# Designing a minibinder against a glutathione-dependent peroxiredoxin

The surface our binder covers on glutathione-dependent peroxiredoxin, a peroxide-reducing enzyme, runs from a helix through a loop and onto neighbouring strands, taking in a short turn nearby. The binder is a small protein of 63 residues and three helices.

Target sequence: MEGKKCSSVVLKTRKIGKWVDVSTDDIFKGKKVILFSLPGAFTPVCSEKQLPGFEENYDKLLGLGINEVYCISVNDGFVMNAWADQQNLRKVKVLPDGNADFTRSMGMLVDKKHVGFGQRSWRYCAIINDGVVEKWWQEDGMNNDGSDPDPYDQTTPENCIEYLSKK

Starting binder: NLSEAQLERARRMMARFTEDEQMEIEYEARQRLRARGLSGFALEMQLDAAIAEVAQERLGEPL

Here is the predicted structure of the unmutated complex.
Amino acid sequence: MEGKKCSSVVLKTRKIGKWVDVSTDDIFKGKKVILFSLPGAFTPVCSEKQLPGFEENYDKLLGLGINEVYCISVNDGFVMNAWADQQNLRKVKVLPDGNADFTRSMGMLVDKKHVGFGQRSWRYCAIINDGVVEKWWQEDGMNNDGSDPDPYDQTTPENCIEYLSKK
Amino acid sequence: NLSEAQLERARRMMARFTEDEQMEIEYEARQRLRARGLSGFALEMQLDAAIAEVAQERLGEPL
Repeated sequence: MEGKKCSSVVLKTRKIGKWVDVSTDDIFKGKKVILFSLPGAFTPVCSEKQLPGFEENYDKLLGLGINEVYCISVNDGFVMNAWADQQNLRKVKVLPDGNADFTRSMGMLVDKKHVGFGQRSWRYCAIINDGVVEKWWQEDGMNNDGSDPDPYDQTTPENCIEYLSKK
Repeated sequence: NLSEAQLERARRMMARFTEDEQMEIEYEARQRLRARGLSGFALEMQLDAAIAEVAQERLGEPL
């Protein structure tokens, strides 16, 4: 993944009663961002650990040279907005990849039929510098058969902080 | 509920704010609605109007 230029994809976001197109090119251009992805809004590990962890460490990450922190998921804009509100987010920004186009382009689309999710993102975290992947983490054991316990070990804000503190 | 013309004006106002400021405006709008006792669907029905109110106040401009 490191050295990969991210694909240009249009995300359908929901704002003030309207669908608003957001290009991933515009999200990444001229910025060093953290992008983390997860199996779904409202799900336990995402809601209890990963998203709160990045929210709590947001200012520290920015102090280490990050311009923005984005959470992307294969969920529509209504779901992502409601989840951001339920999580009381004030800092991390959510990105709805409801058509899965970005997740597919990153090779991270997996089948979660075993829990009734359909196709969703495998859990990953990336530092993306001007649209190019600088550092990549993903959880071990990526599969389409539901044999995993939804691992959360590698894609942590702590690993991002450790990496960024050495730069 | 805001008319479509009012929604479009609110969108134009919001576009003048940074992404961080827009997030804070939405957060403040939700907090105001909660302070009035609204939650869930009732809150969502009023959210666009509350966002517009916060944006107007921050710009010092009418909708």

All structures and binding effects here are computed predictions, not experimental measurements. Each round mutates the parent sequence, meaning the best design so far, and is judged against it.

Round 1. Say we engineer Glu44Arg into the binder's third helix: gain, loss, or no real change in predicted binding? Result: a large gain. The starting design has no reliable placement on the target, whereas the mutant settles with Arg44 just grazing target Asp85. Swapping a negative charge for a positive one beside an aspartate plausibly helps, though so light a contact hardly explains the size of the effect. The mutant becomes the parent sequence.

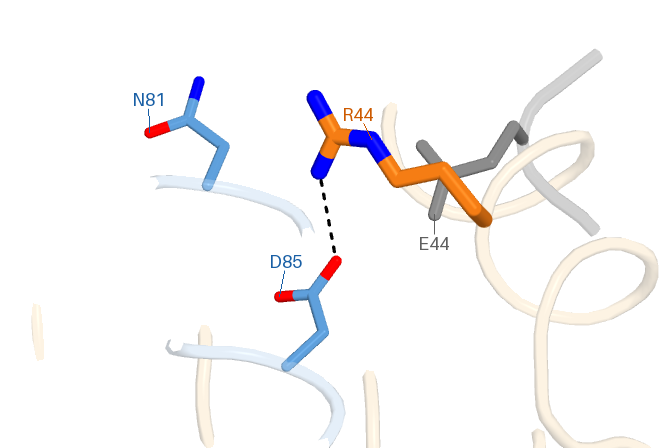
Glu44Arg near target Asn81 and Asp85, with the old side chain gray, the new one orange and target residues blue. Dashes in these pictures mark polar contacts in a single prediction; the text counts only contacts that most of the models share.

Round 2. Do Arg34Lys and Asp48Leu leave the binder's predicted affinity intact? Result: yes, it is about the same. In the second helix, Lys34 keeps arginine's hydrogen bond to target Asn88, but gives up the packing there and the bond to the backbone of target Asp85. Leu48 rests against target Ile16 as the aspartate does, while binder Leu7 and Met14 lose touch with it. The pair is tolerated but is not carried forward.

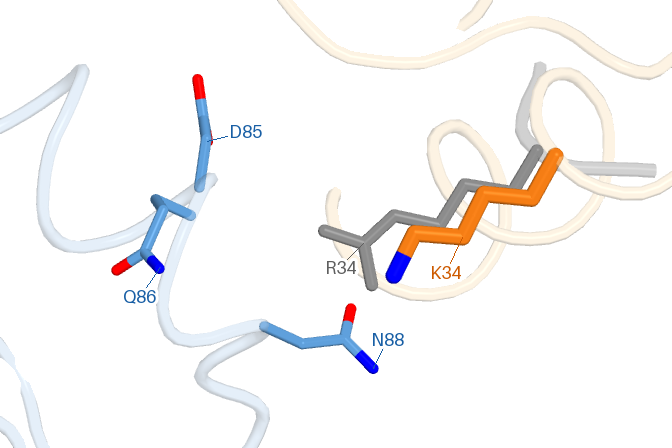
Arg34Lys beside target Asp85, Gln86 and Asn88.

Round 3. Does pairing Arg11Gln with Arg44Glu raise, lower, or preserve predicted binding? Result: it lowers it. In the first helix, Gln11 still lies against target Ile16 and Lys18 but lacks arginine's hydrogen bond to the Ile16 backbone. Glu44 returns a negative charge to the neighbourhood of target Asp85. Either change could account for the loss, which comes despite new salt bridges elsewhere, and the parent sequence stays.

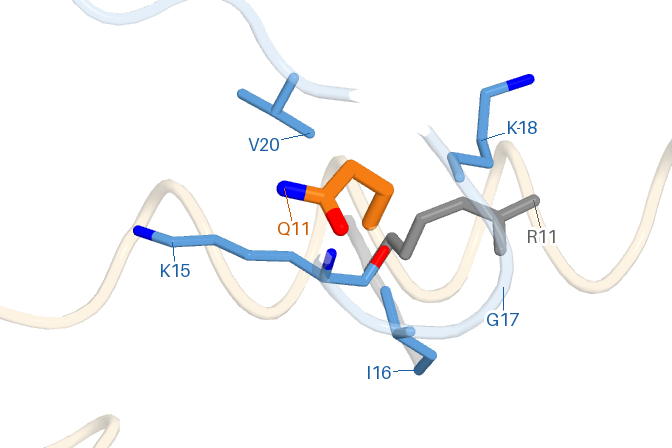
Arg11Gln with target Lys15, Ile16, Gly17, Lys18 and Val20.

Round 4. Suppose we introduce Glu24Arg and Asp48Glu: is the prediction a gain, a loss, or no real change? Result: a large loss. In the parent sequence, Glu24 on the second helix forms a salt bridge with target Arg90, and Asp48 on the third touches target Ile16. The mutant cannot be placed with confidence. Putting arginine opposite arginine is a natural suspect, but this pair alone cannot assign the blame.

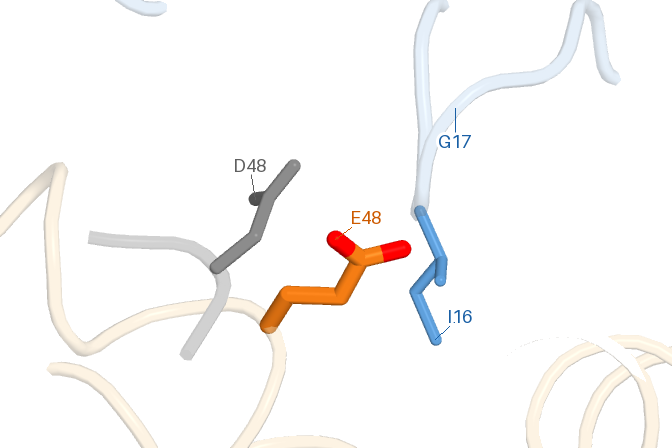
Asp48Glu beside target Ile16 and Gly17.

Round 5. Does Arg34Asn leave predicted affinity intact? Result: no, it drops sharply. Binder Arg34 hydrogen-bonds to target Asn88 and the Asp85 backbone, and with asparagine there is no dependable bound structure. Given that lysine is tolerated in round 2, a long, positive side chain seems to help here. Asparagine has neither the reach nor the charge.

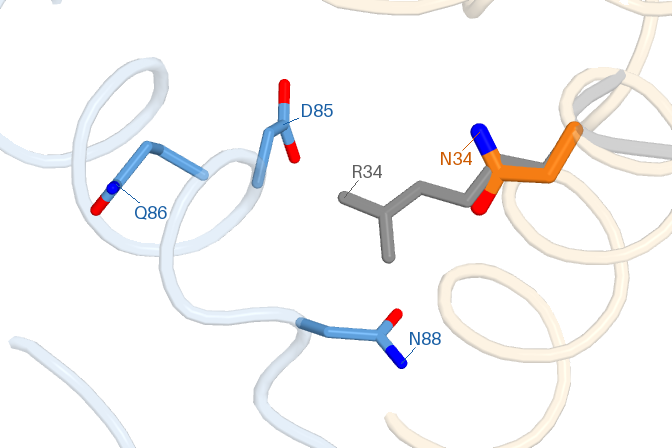
Arg34Asn, with the variant laid onto the earlier design's pose, near target Asp85, Gln86 and Asn88.

Round 6. Are Arg11Pro and Arg30Tyr expected to raise, lower, or preserve binding? Result: they lower it greatly. From the second helix, Arg30 makes a salt bridge with target Asp85 and hydrogen bonds to Asn88 and the Leu89 backbone, a network that tyrosine is ill equipped to copy. Proline removes the Arg11 side chain from target Ile16 and may also distort the first helix. No convincing complex emerges, and either mutation could be responsible.

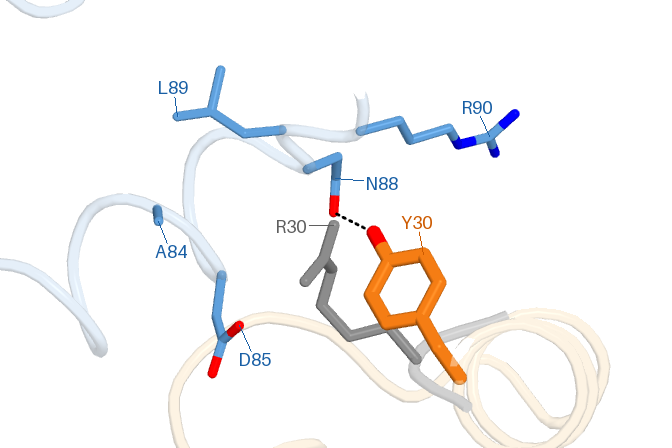
Arg30Tyr among target Ala84, Asp85, Asn88, Leu89 and Arg90.

Round 7. Say we make Tyr27Leu and Arg30Lys together: gain, loss, or no real change in modelled binding? Result: a large loss. Tyr27, a helical turn from Arg30, lies against target Asn88 and Arg90 in the parent sequence, and the mutant finds no clear position. Leucine lacks the broad ring, while lysine keeps the charge but not arginine's fan of hydrogen-bond donors. Their effects cannot be separated.

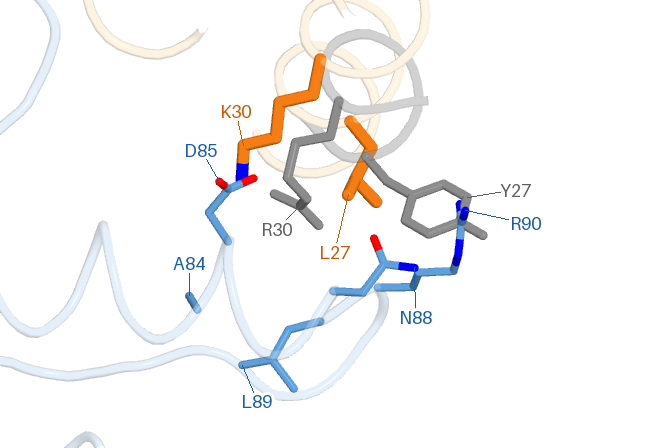
Arg30Lys and Tyr27Leu facing target Asp85, Asn88, Leu89 and Arg90.

Round 8. Does predicted affinity hold with Glu24Arg alone? Result: no, it falls steeply. The charge reversal is enough to leave the binder's placement uncertain, without the Asp48Glu of round 4. The likely reason is that a salt bridge with target Arg90 gives way to repulsion between two positive side chains.

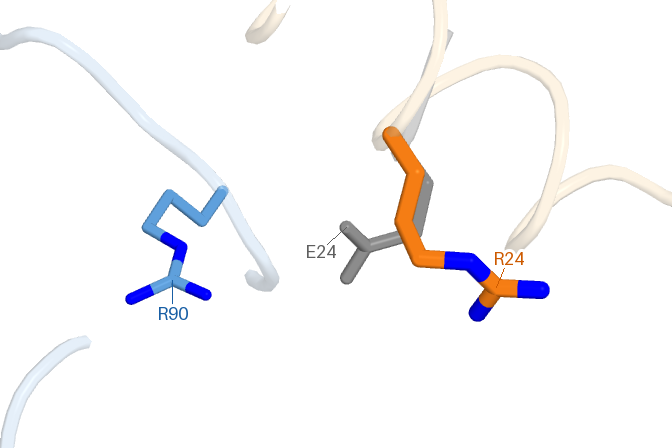
Glu24Arg opposite target Arg90.

Round 9. Does Tyr27Asn raise, lower, or preserve computed binding? Result: it lowers it. The smaller side chain still meets target Arg90 but no longer Asn88, and the binder shifts. Its Glu19 leaves target Tyr70 and Lys93 for Lys15 and Val22, while its Asp20 pairs with target Lys31. The tyrosine ring may help hold the second helix in register along the target loop.

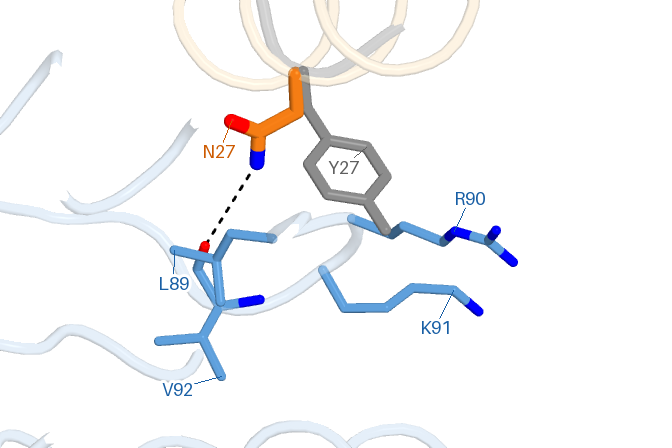
Tyr27Asn, with the old binder laid onto the new pose, near target Leu89, Arg90, Lys91 and Val92.

Round 10. If we build in Met23Val and Arg30Met, should we expect a gain, a loss, or no real change? Result: a large predicted loss. Met23 in the second helix stretches along target Leu89, Arg90, Lys91 and Lys93, a span that short, branched valine probably cannot cover. Methionine at 30 cannot replace the salt bridge to target Asp85. As with the earlier Arg30 replacements, no trustworthy complex forms, though each comes with a second mutation.

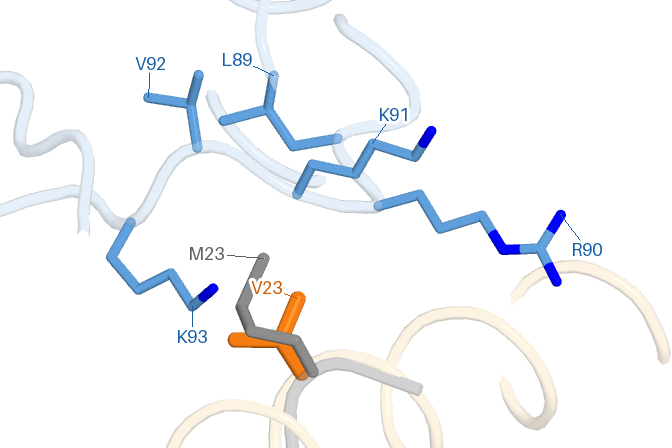
Met23Val alongside target residues Leu89 through Lys93.

Round 11. Does Ala10Gln leave modelled affinity intact? Result: no, it drops. Ala10 in the first helix only brushes target Ile16, and glutamine makes fuller contact. However, binder Asp48 loses its own contact with Ile16, and binder Glu19 loses its hydrogen bond to target Tyr70. The extra bulk may nudge other parts of the interface out of place.

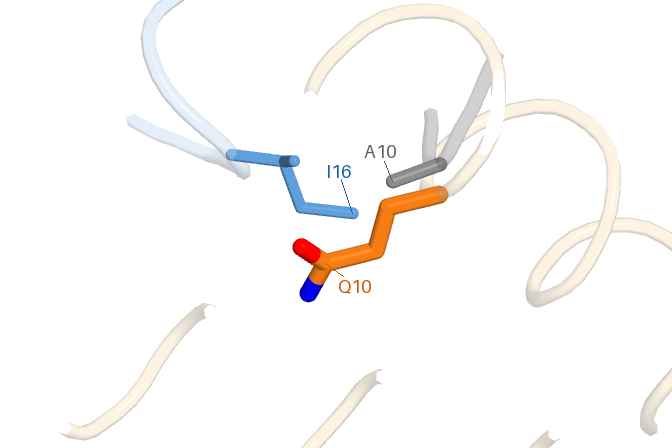
Ala10Gln next to target Ile16.

Round 12. Do Arg11Ile and Arg34Asn raise, lower, or preserve predicted binding? Result: they lower it by a wide margin. The arginines that hydrogen-bond to the target backbone at Ile16 and Asp85 are both gone, and the binder has no settled position. Arg34Asn does similar damage alone in round 5, so we learn little about isoleucine at 11.

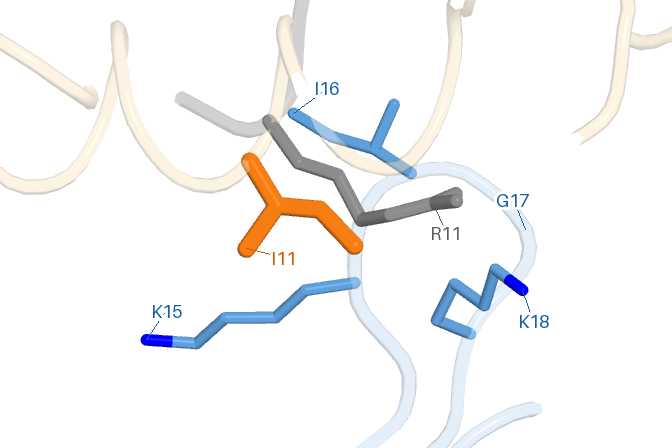
Arg11Ile with target Lys15, Ile16, Gly17 and Lys18.

Round 13. Say we combine Arg11Trp with Arg34Ser: gain, loss, or no real change in predicted binding? Result: a loss. Tryptophan spreads over target Lys15, Ile16, Lys18 and Val20 but forfeits the hydrogen bond to the Ile16 backbone. Ser34 makes no lasting contact where arginine reaches target Asp85 and Asn88. The binder still docks, but broader packing at one end apparently does not repay what the pair gives up.

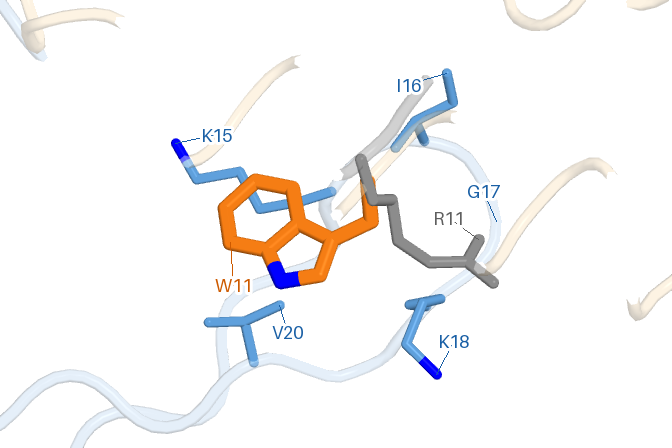
Arg11Trp with target Lys15, Ile16, Lys18 and Val20.

Round 14. Does Met23Gln leave predicted affinity unchanged? Result: no, it actually increases, and by a lot. Glutamine keeps methionine's contacts with target Arg90 and Lys93, drops those with Leu89 and Lys91, and adds a hydrogen bond to the Val92 backbone. Similar reach with a polar tip probably suits this exposed stretch of main chain. Elsewhere, binder Glu19 gains a salt bridge with target Lys31, while binder Tyr27 leaves target Asn88 and binder Arg34 loses its hydrogen bonds, so those bonds appear dispensable in this setting. This is the new parent sequence.

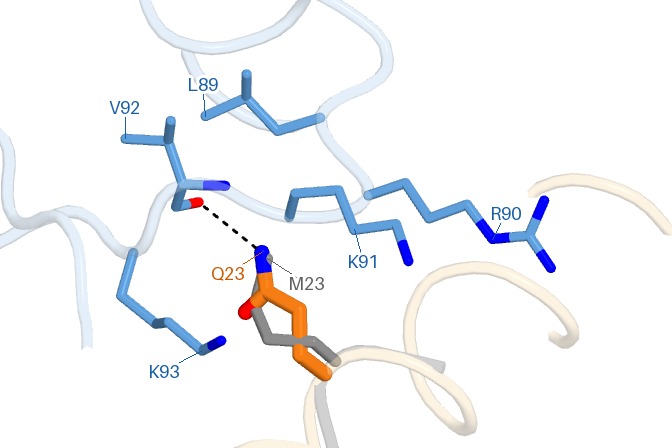
Met23Gln alongside target Leu89, Arg90, Lys91, Val92 and Lys93.

Round 15. Are Met13Arg and Leu47His predicted to raise, lower, or preserve binding? Result: they raise it. Position 13 in the first helix has no persistent target contact before or after, and position 47 in the third only skims target Asp85 either way. The visible change is that binder Arg44 now presses against Asp85. The benefit may be indirect, and neither mutation can claim it alone. Both join the parent sequence.

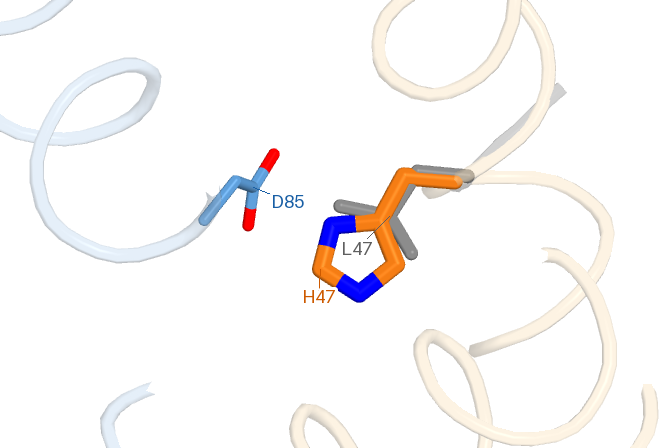
Leu47His near target Asp85.

Round 16. Suppose we put Gln56Met into the third helix: gain, loss, or no real change in computed binding? Result: a loss. Neither side chain makes steady contact with the target. Binder His47 even gains a hydrogen bond to target Asp85, and binder Ile51 reaches target Ile16, so the contacts do not explain the outcome.

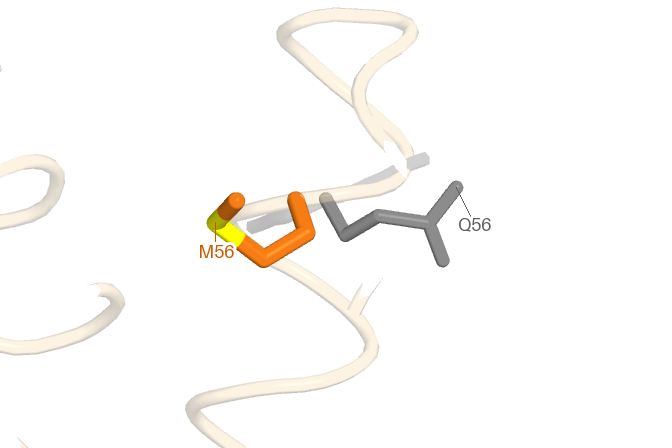
Gln56Met, with no target residue close enough to be drawn.

Round 17. Does Tyr27His leave predicted affinity intact? Result: no, it drops a long way. Tyr27 now lies against target Leu89 and Arg90, and histidine retains only Arg90, although binder Arg34 regains its bond to the target's Asp85 backbone. Like asparagine in round 9, histidine covers less of the loop, which suggests that a smaller ring cannot stand in for tyrosine.

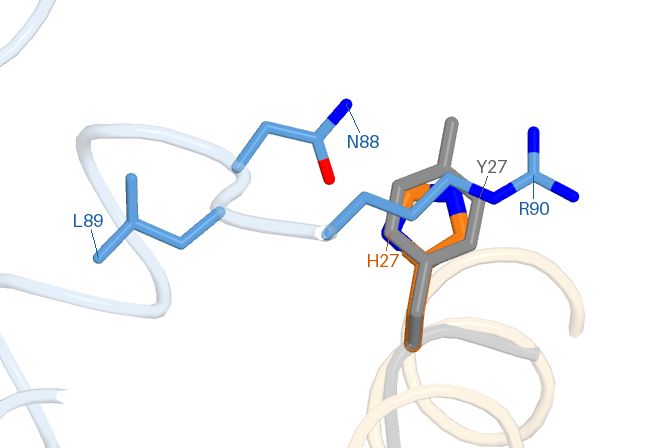
Tyr27His beside target Asn88, Leu89 and Arg90.

Round 18. Does Asp20Lys raise, lower, or preserve modelled binding? Result: it roughly preserves it. Asp20, early in the second helix, forms a salt bridge with target Lys93 but sits near the like charge of Glu68. Lysine instead pairs with target Glu68 and hydrogen-bonds to the Asn67 backbone. With both charges on offer, the trade seems about even, and the parent sequence stays.

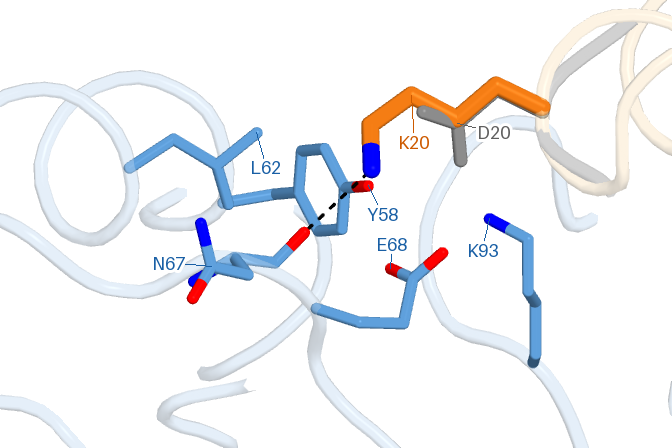
Asp20Lys among target Tyr58, Leu62, Asn67, Glu68 and Lys93.

The best design overall comes from round 15. It carries Met13Arg, Met23Gln, Glu44Arg and Leu47His, has a confidently modelled interface, and is predicted to bind far better than the start.

Final binder: NLSEAQLERARRRMARFTEDEQQEIEYEARQRLRARGLSGFALRMQHDAAIAEVAQERLGEPL

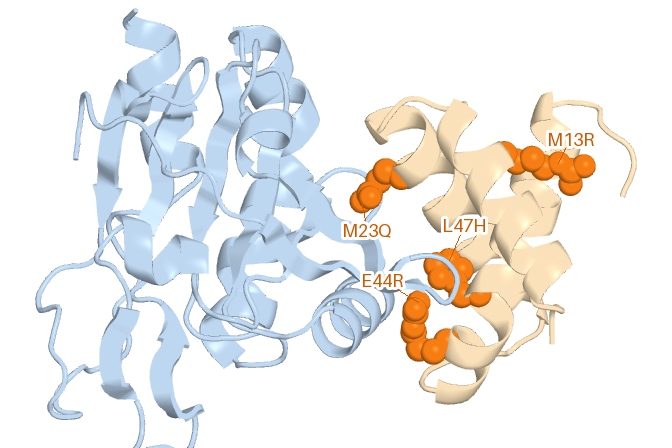
The whole final complex, with the target pale blue, the binder pale orange and the side chains that differ from the start as orange spheres.

So what does this target want from a binder? The predictions favor a largely polar helix laid along the target from Asp85 to Lys93. On the binder, that means glutamine at 23 to reach the target's Val92 backbone, an acid at 24 to pair with its Arg90, and tyrosine at 27 to cover its loop. Arginine at 30 engages target Asp85, Asn88 and Leu89, though it is never tested alone, and a long, positive side chain is preferred at 34.

On the flanks, the predictions favor arginine over glutamate at 44, beside target Asp85. Binder Leu7, Arg11, Met14 and Asp48 gather around target Ile16, while binder Glu19 meets target Lys31 and Tyr70. Position 20 accepts either charge, and Arg13 and His47 help as a pair.

The changes to avoid, by these predictions, are a positive charge facing target Arg90, smaller residues at 27, short neutral ones at 34, glutamine at 10 and, for reasons the contacts leave open, methionine at 56. Several losing variants gain contacts, so a new contact is best weighed against what the rest of the interface gives up.